User: The target is a BrnT family toxin from Pseudomonadota.

Target sequence: MKIEYDQNKREKTLLERGIDFARASEIFAGMHFTAEDCRQDYGEIRKITVGKLDARIVVMVWTPRGNGRRIISMRKANEREIKRFEKYLG

Starting nanobody, numbered sequentially: QVQLVQSGGGLVQAGGSLRLSCAASVRLSSIIIMGWYRQAPGKQRELVADINSGGSTHYADSGKGRFTISRDNAKNTVYLQMNRLKPEDTAVYYCHAPYGPSDTDEAWGQGTQVTVSS

Backbone model:
Amino acid sequence: MKIEYDQNKREKTLLERGIDFARASEIFAGMHFTAEDCRQDYGEIRKITVGKLDARIVVMVWTPRGNGRRIISMRKANEREIKRFEKYLG
Amino acid sequence: QVQLVQSGGGLVQAGGSLRLSCAASVRLSSIIIMGWYRQAPGKQRELVADINSGGSTHYADSGKGRFTISRDNAKNTVYLQMNRLKPEDTAVYYCHAPYGPSDTDEAWGQGTQVTVSS
């Protein structure tokens, strides 16, 4: 699976949050839950995925791109989200 | 912006039933997990029940066996059916949907009072 992203946003997210967009395929390979992001008309389909990276729960937004996926954002789950999601993610 | 509009609630005698509703401004397929919290006077807000996008449910011990959470995707609405209500269930009930690109992206309903009299 090809992973795409804005390089500047990847670097900012890695610096500020310690999370690398380039590792998104590891999240998709594990247990995860995905919903369509219909909060507004983005001009494209956007999806929100909750999954794990290095045993931590992460939340990422992405969009399909041909045979690949473009990562829009990624963050760690907060304490409330961990309590809500951990029972579903193992 | 996701908006959650609640309905239901009110005053009921112990042993009675109420159904709370929470309508979302977006399709429920766009919400990974949705749930109900409650807050009694002087207490912290606590999770009551939630349901994920796959339909799996979780219940806090306080309502397990008495409360049922469900979704109606056609109406973009989540329900909390509360049976065999007790005075300790008296609280303001809130629906909640945590999601988005920021750890502060979340929506709360406006709250509805549930009062259970003895």
């Amino acid at each position: 699976m090809k992973i795409e992203y804005d390089q500047n946003k990847r670097e900012k997210t890695l610096l500020e949050r310690g999370i690398d967009f380039a590792r998104a395929s590891e999240i998709f390979a594990g247990m995860h839950f995905t919903a369509e992001d219909c909060r507004q008309d983005y001009g494209e389909i956007r999806k929100i995925t909750v999954g794990k990276l290095d045993a931590r729960i992460v939340v990422m937004v992405w969009t399909p791109r041909g045979n690949g996926r473009r990562i829009i954002s990624m963050r760690k789950a907060n304490e409330r989200e961990i309590k809500r999601f951990e029972k579903y993610l193992g | 912006q996701v908006q959650l509009v609640q309905s239901g609630g009110g005053l009921v005698q112990a042993g009675g039933s109420l159904r709370l509703s929470c309508a979302a401004s977006v399709r429920l397929s766009s919400i990974i997990i949705m749930g109900w919290y409650r807050q009694a006077p002087g207490k912290q807000r606590e999770l009551v029940a939630d349901i994920n996008s796959g339909g799996s449910t979780h219940y806090a011990d306080s309502g397990k066996g008495r409360f049922t959470i469900s979704r109606d995707n056609a109406k973009n609405t989540v329900y909390l059916q509360m049976n065999r209500l007790k005075p300790e269930d008296t609280a303001v009930y809130y629906c909640h949907a945590p999601y988005g690109p920021s750890d502060t992206d979340e929506a709360w309903g406006q709250g509805t009072q549930v009062t259970v009299s003895s």

All structures and outcomes here are computed, and none has been checked by experiment.

Round one is p.His58Tyr in the binder's CDR2, where His58 has no reliable contacts because the starting design cannot be confidently docked. Does it compromise predicted recognition of the target?

Expert: No, predicted recognition improves greatly, and the mutation is carried forward. Tyr58 rests against target Lys87 and makes a backbone hydrogen bond to target Tyr88. Its larger ring may help anchor the binder on this helix.

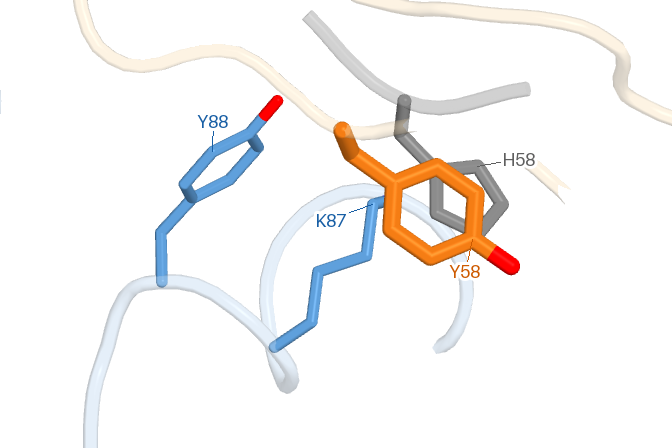
Mutation p.His58Tyr beside Lys87 and Tyr88, with the old side chain gray, the new one orange and target residues blue. In every panel, a dashed line is a polar contact in that particular model; the text follows the consensus of the predictions, so the two can differ.

User: CDR1's Met34 only grazes target Arg84. Does p.Met34Arg hurt predicted binding?

Expert: Yes, badly. No convincing pose remains. This position usually faces a nanobody's core, where a charge could disturb the fold.

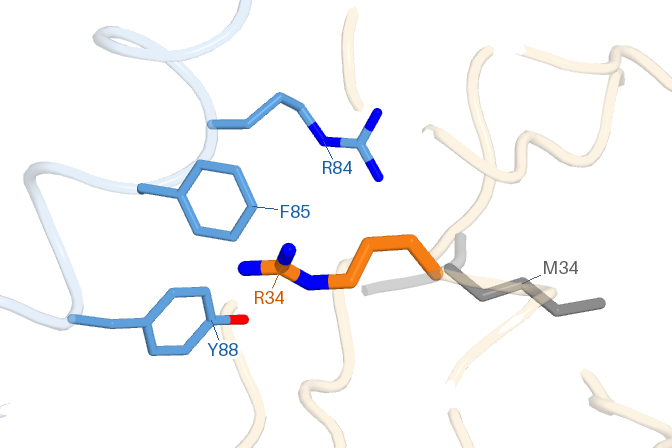
Mutation p.Met34Arg, overlaid on the earlier pose, near target Arg84, Phe85 and Tyr88.

User: CDR2's Asn52 lies against target Phe33 and Tyr88. Does the p.Asn52Tyr variant hold on more tightly?

Expert: Seemingly not; its predicted grip loosens sharply. Tyr52 touches both rings, but binder Asp50 loses its contacts with target Lys87 and Tyr88. The extra bulk may displace neighboring residues.

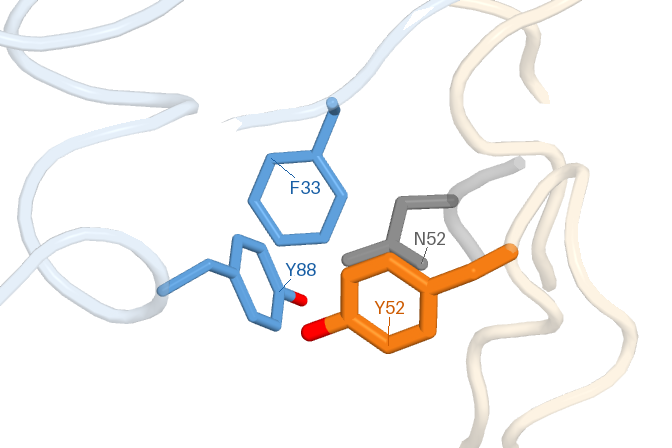
Mutation p.Asn52Tyr beside target Phe33 and Tyr88.

User: CDR2's Ile51 hardly reaches target Tyr88. Would dropping p.Ile51Gly from consideration mean missing a better binder?

Expert: No, it is predicted to bind about the same, so Ile51 stays. Glycine is just as peripheral, suggesting this side chain adds little to the interface.

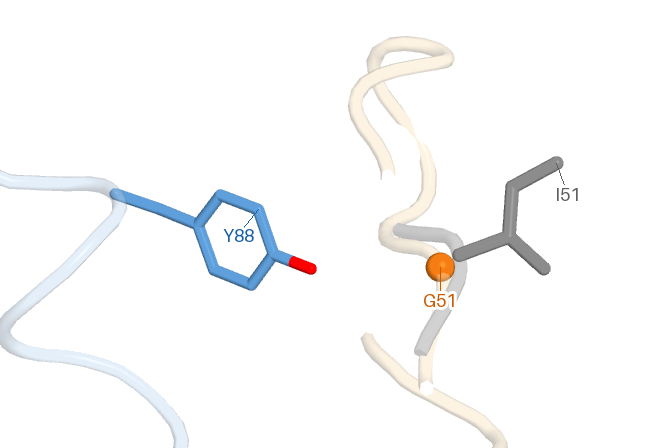
Mutation p.Ile51Gly near target Tyr88.

User: CDR2's Ser56 sits against target Tyr88. True or false: with p.Ser56Thr, predicted binding falls below that of the best design so far.

Expert: False; it is expected to bind about as well, and Ser56 stays. Threonine keeps the contact, while gains and losses elsewhere seem to cancel.

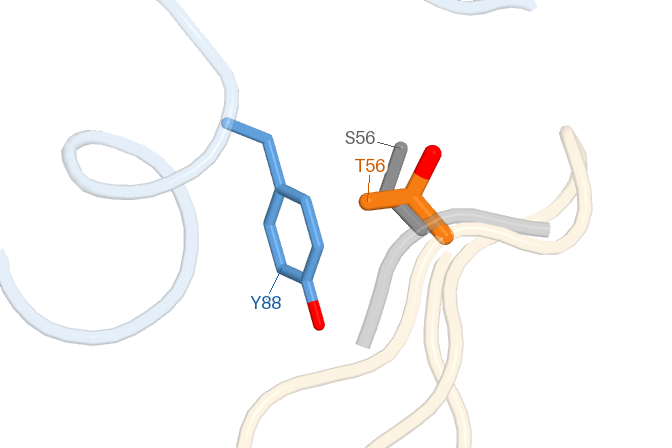
Mutation p.Ser56Thr beside target Tyr88.

User: CDR2's Ser53 hydrogen-bonds to the backbone of target Thr34. Does p.Ser53Gly compromise recognition?

Expert: Yes, predicted recognition suffers. Glycine makes no lasting contact, and binder Asp50 loses its salt bridge to target Lys87. The serine hydroxyl probably pins the loop to the target's strand.

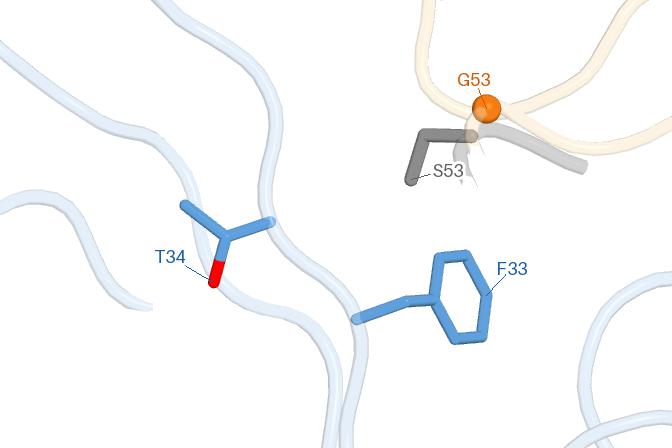
Mutation p.Ser53Gly near target Phe33 and Thr34.

User: CDR1's Gly35 just brushes target Arg84. Does p.Gly35Trp hurt binding?

Expert: Yes, predicted binding drops steeply, with no reliable pose. There is probably no room for so large a ring.

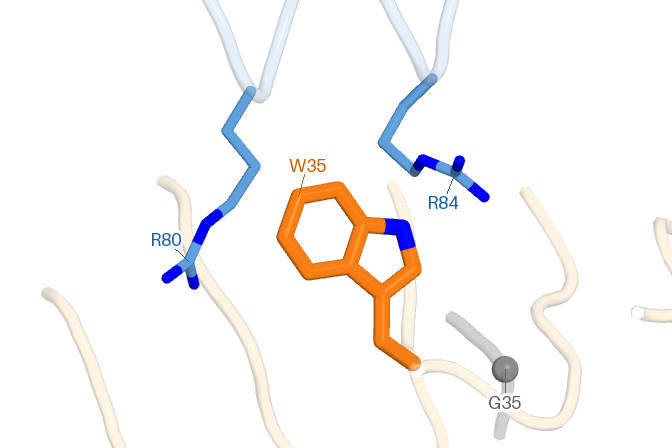
Mutation p.Gly35Trp near target Arg80 and Arg84.

User: CDR3's Pro101 contacts target Arg39 and Val61, with a backbone hydrogen bond to Arg75. Does the p.Pro101Glu variant hold on more tightly?

Expert: Seemingly not; its modelled grip stays similar, so proline remains. Glutamate keeps the Val61 and Arg75 contacts and forms a salt bridge with Arg39, but repulsion from nearby target Asp37 may offset that gain.

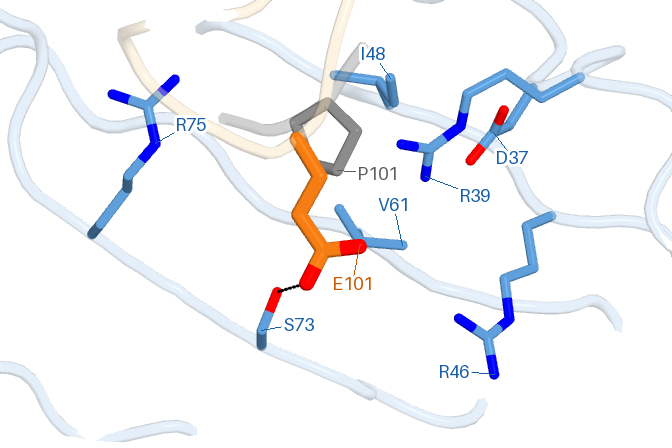
Mutation p.Pro101Glu among target Asp37, Arg39, Val61 and Arg75.

User: CDR1's Ile31 scarcely meets target Ala35. Would skipping p.Ile31Ser mean missing a better binder?

Expert: No, skip it; predicted binding declines sharply. Serine grazes Ala35 too, and binder Pro101 loses contact with target Arg39. The contacts hardly explain so large a decline; perhaps isoleucine supports the loop's shape.

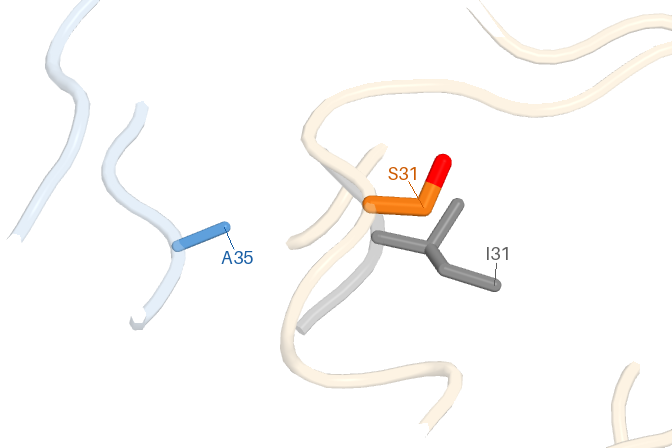
Mutation p.Ile31Ser near target Ala35.

User: CDR1's Ile33 nestles against target Arg84, Phe85 and Tyr88. True or false: p.Ile33Glu weakens predicted binding.

Expert: True, and by a wide margin. The variant has no dependable pose. Burying a carboxylate against two aromatic rings is probably costly, even with an arginine nearby.

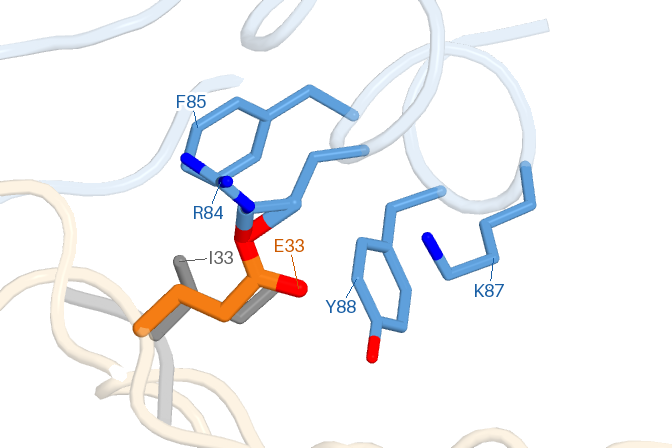
Mutation p.Ile33Glu near target Arg84, Phe85, Lys87 and Tyr88.

User: CDR2's Asp50 forms salt bridges with target Arg84 and Lys87 and touches Tyr88. Does p.Asp50Phe compromise recognition?

Expert: Yes, predicted recognition is severely compromised, and the pose becomes uncertain. Phenylalanine cannot pair with either positive charge, and its bulk may crowd the helix.

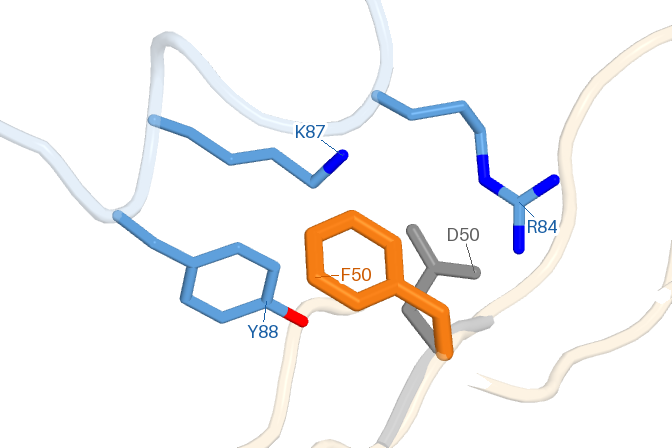
Mutation p.Asp50Phe, overlaid on the earlier pose, near target Arg84, Lys87 and Tyr88.

User: CDR3's Glu106 makes a salt bridge with target Arg80. Does p.Glu106Tyr hurt binding?

Expert: No, it is predicted to help, and it joins p.His58Tyr in the best design so far. Tyr106 has no steady target contact here, but binder Ile33 now reaches target Phe33, and binder Pro101 reaches target Ile48. Some other packing is lost, so the reason is unclear; the loops may simply settle better.

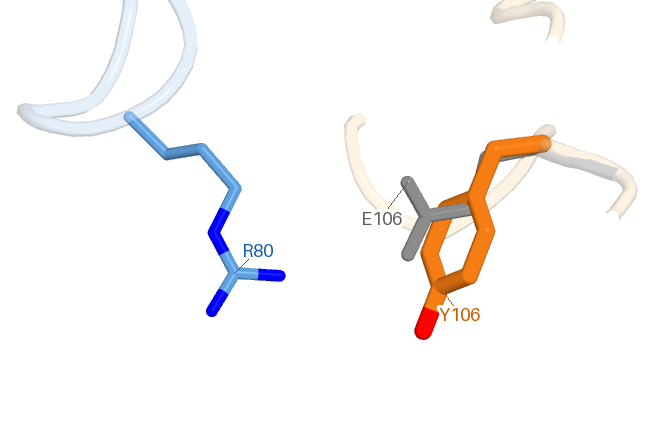
Mutation p.Glu106Tyr near target Arg80.

User: CDR2's Tyr58 leans on target Lys87 and has a backbone hydrogen bond to Tyr88. Does the p.Tyr58His variant hold on more tightly?

Expert: Seemingly not; its predicted grip is far looser. Histidine makes the same contacts, so they don't explain the gap. As in round one, tyrosine is favored, perhaps because it covers more of the lysine's chain.

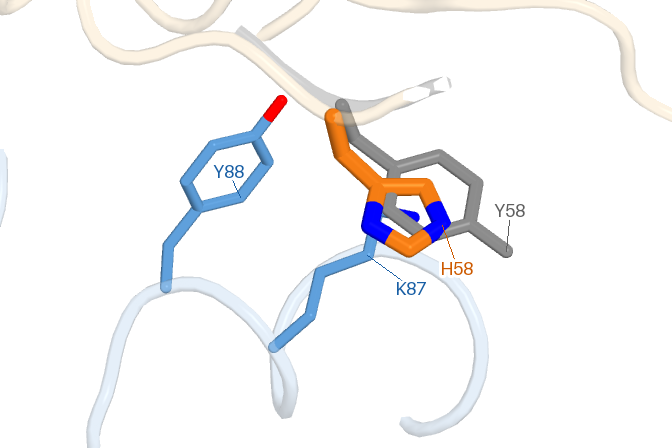
Mutation p.Tyr58His beside target Lys87 and Tyr88.

User: Back to CDR2's Asn52, against target Phe33 and Tyr88. Would dropping p.Asn52Leu mean missing a better binder?

Expert: No, drop it; predicted binding declines. Leucine touches both rings, but binder Asp50 loses a backbone hydrogen bond to Tyr88, and binder Ser56 no longer packs there. Together with the tyrosine result, this suggests a compact polar residue fits best.

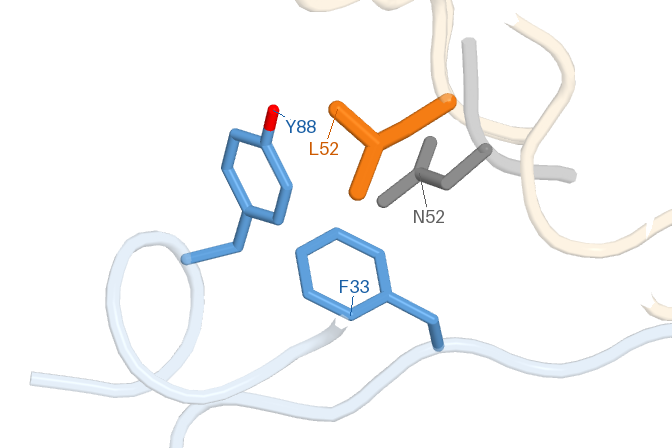
Mutation p.Asn52Leu beside target Phe33 and Tyr88.

User: CDR3's Gly100 lightly touches target Arg39 and Ile48. True or false: with p.Gly100Ser, predicted binding falls below that of the best design so far.

Expert: True; it is expected to bind much less well. Serine presses against Arg39, while binder Ile33, Tyr37 and Asp50 each lose a contact. The loop may need glycine's small size or backbone freedom.

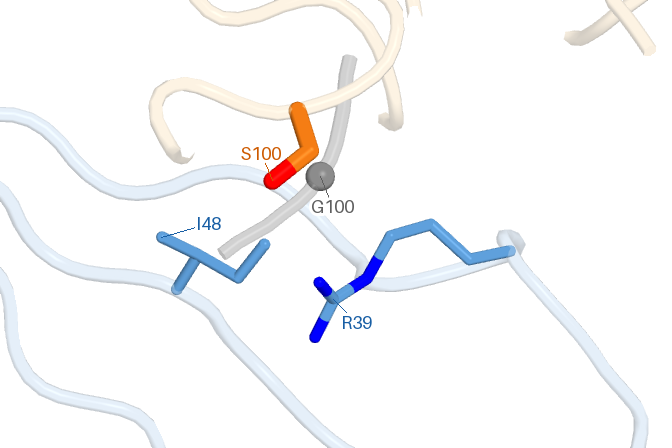
Mutation p.Gly100Ser near target Arg39 and Ile48.

User: CDR3's Pro101 now contacts target Arg39, Ile48 and Val61, with its backbone bonded to Arg75. Does p.Pro101Trp compromise recognition?

Expert: Yes, predicted recognition weakens. Tryptophan keeps the other contacts but loses Val61, which both proline and glutamate reach. Its ring may be too bulky to sit as deeply.

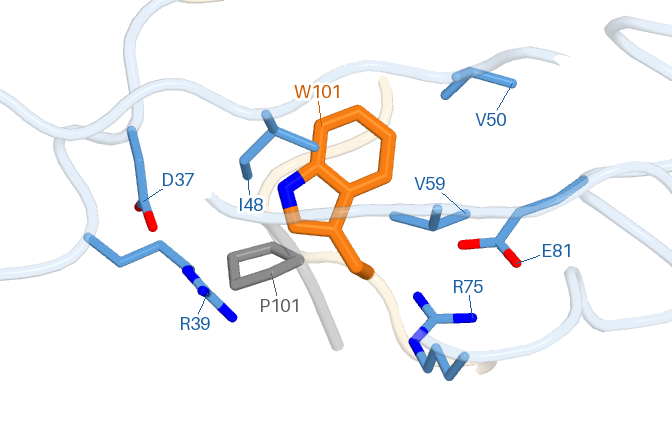
Mutation p.Pro101Trp among target Arg39, Ile48 and Arg75.

User: CDR3's Pro98 makes only glancing contact with target Arg84. Does p.Pro98Ile hurt binding?

Expert: No, it is predicted to help, and it is kept. Ile98 packs against target Arg84 and Phe85, although binder Ile33 gives up its own Phe85 contact. The branched hydrophobic side chain probably fills this space better.

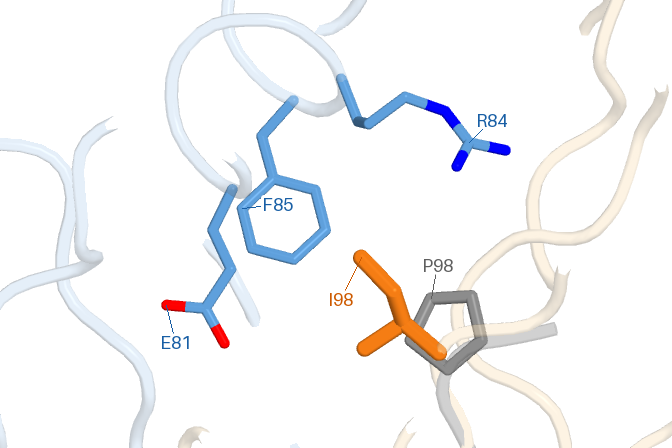
Mutation p.Pro98Ile near target Glu81, Arg84 and Phe85.

User: Which design is best overall, and what does this target want from a binder?

Expert: The best combines p.His58Tyr, p.Glu106Tyr and p.Pro98Ile. It has a confidently modelled interface and is predicted to bind far better than the starting design.

Final sequence: QVQLVQSGGGLVQAGGSLRLSCAASVRLSSIIIMGWYRQAPGKQRELVADINSGGSTYYADSGKGRFTISRDNAKNTVYLQMNRLKPEDTAVYYCHAIYGPSDTDYAWGQGTQVTVSS

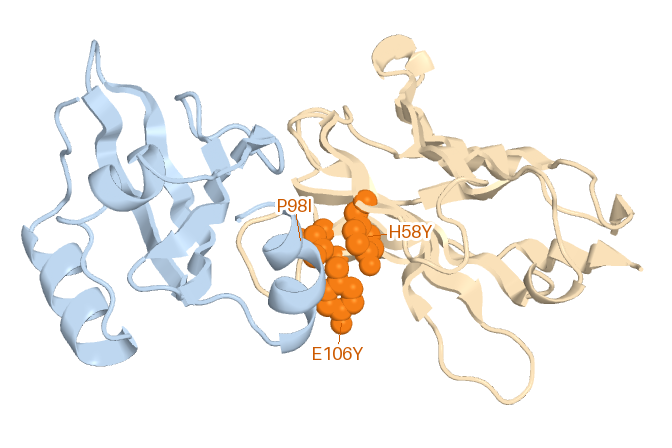
The final complex, with the target pale blue, the binder pale orange and the mutated side chains as orange spheres.

The predictions favor a binder built around the target helix bearing Arg84, Phe85, Lys87 and Tyr88. Binder Asp50 supplies a negative charge for the two basic residues, Ile33 and Ile98 provide hydrophobic packing, and Tyr58 covers Lys87. Tyrosine is also favored over glutamate at binder position 106, and in the final model it rests on target Arg80.

Along the target's strands, the predictions favor compact polar side chains: binder Asn52 by target Phe33, and binder Ser53 bonding to the backbone of target Thr34. Binder position 101 accepts proline or glutamate near target Arg39 and Val61.

On the binder, they argue against adding bulk at 35, 52, 100 or 101, adding charge at 33 or 34, and giving up Ile31, Asp50, Ser53 or Tyr58.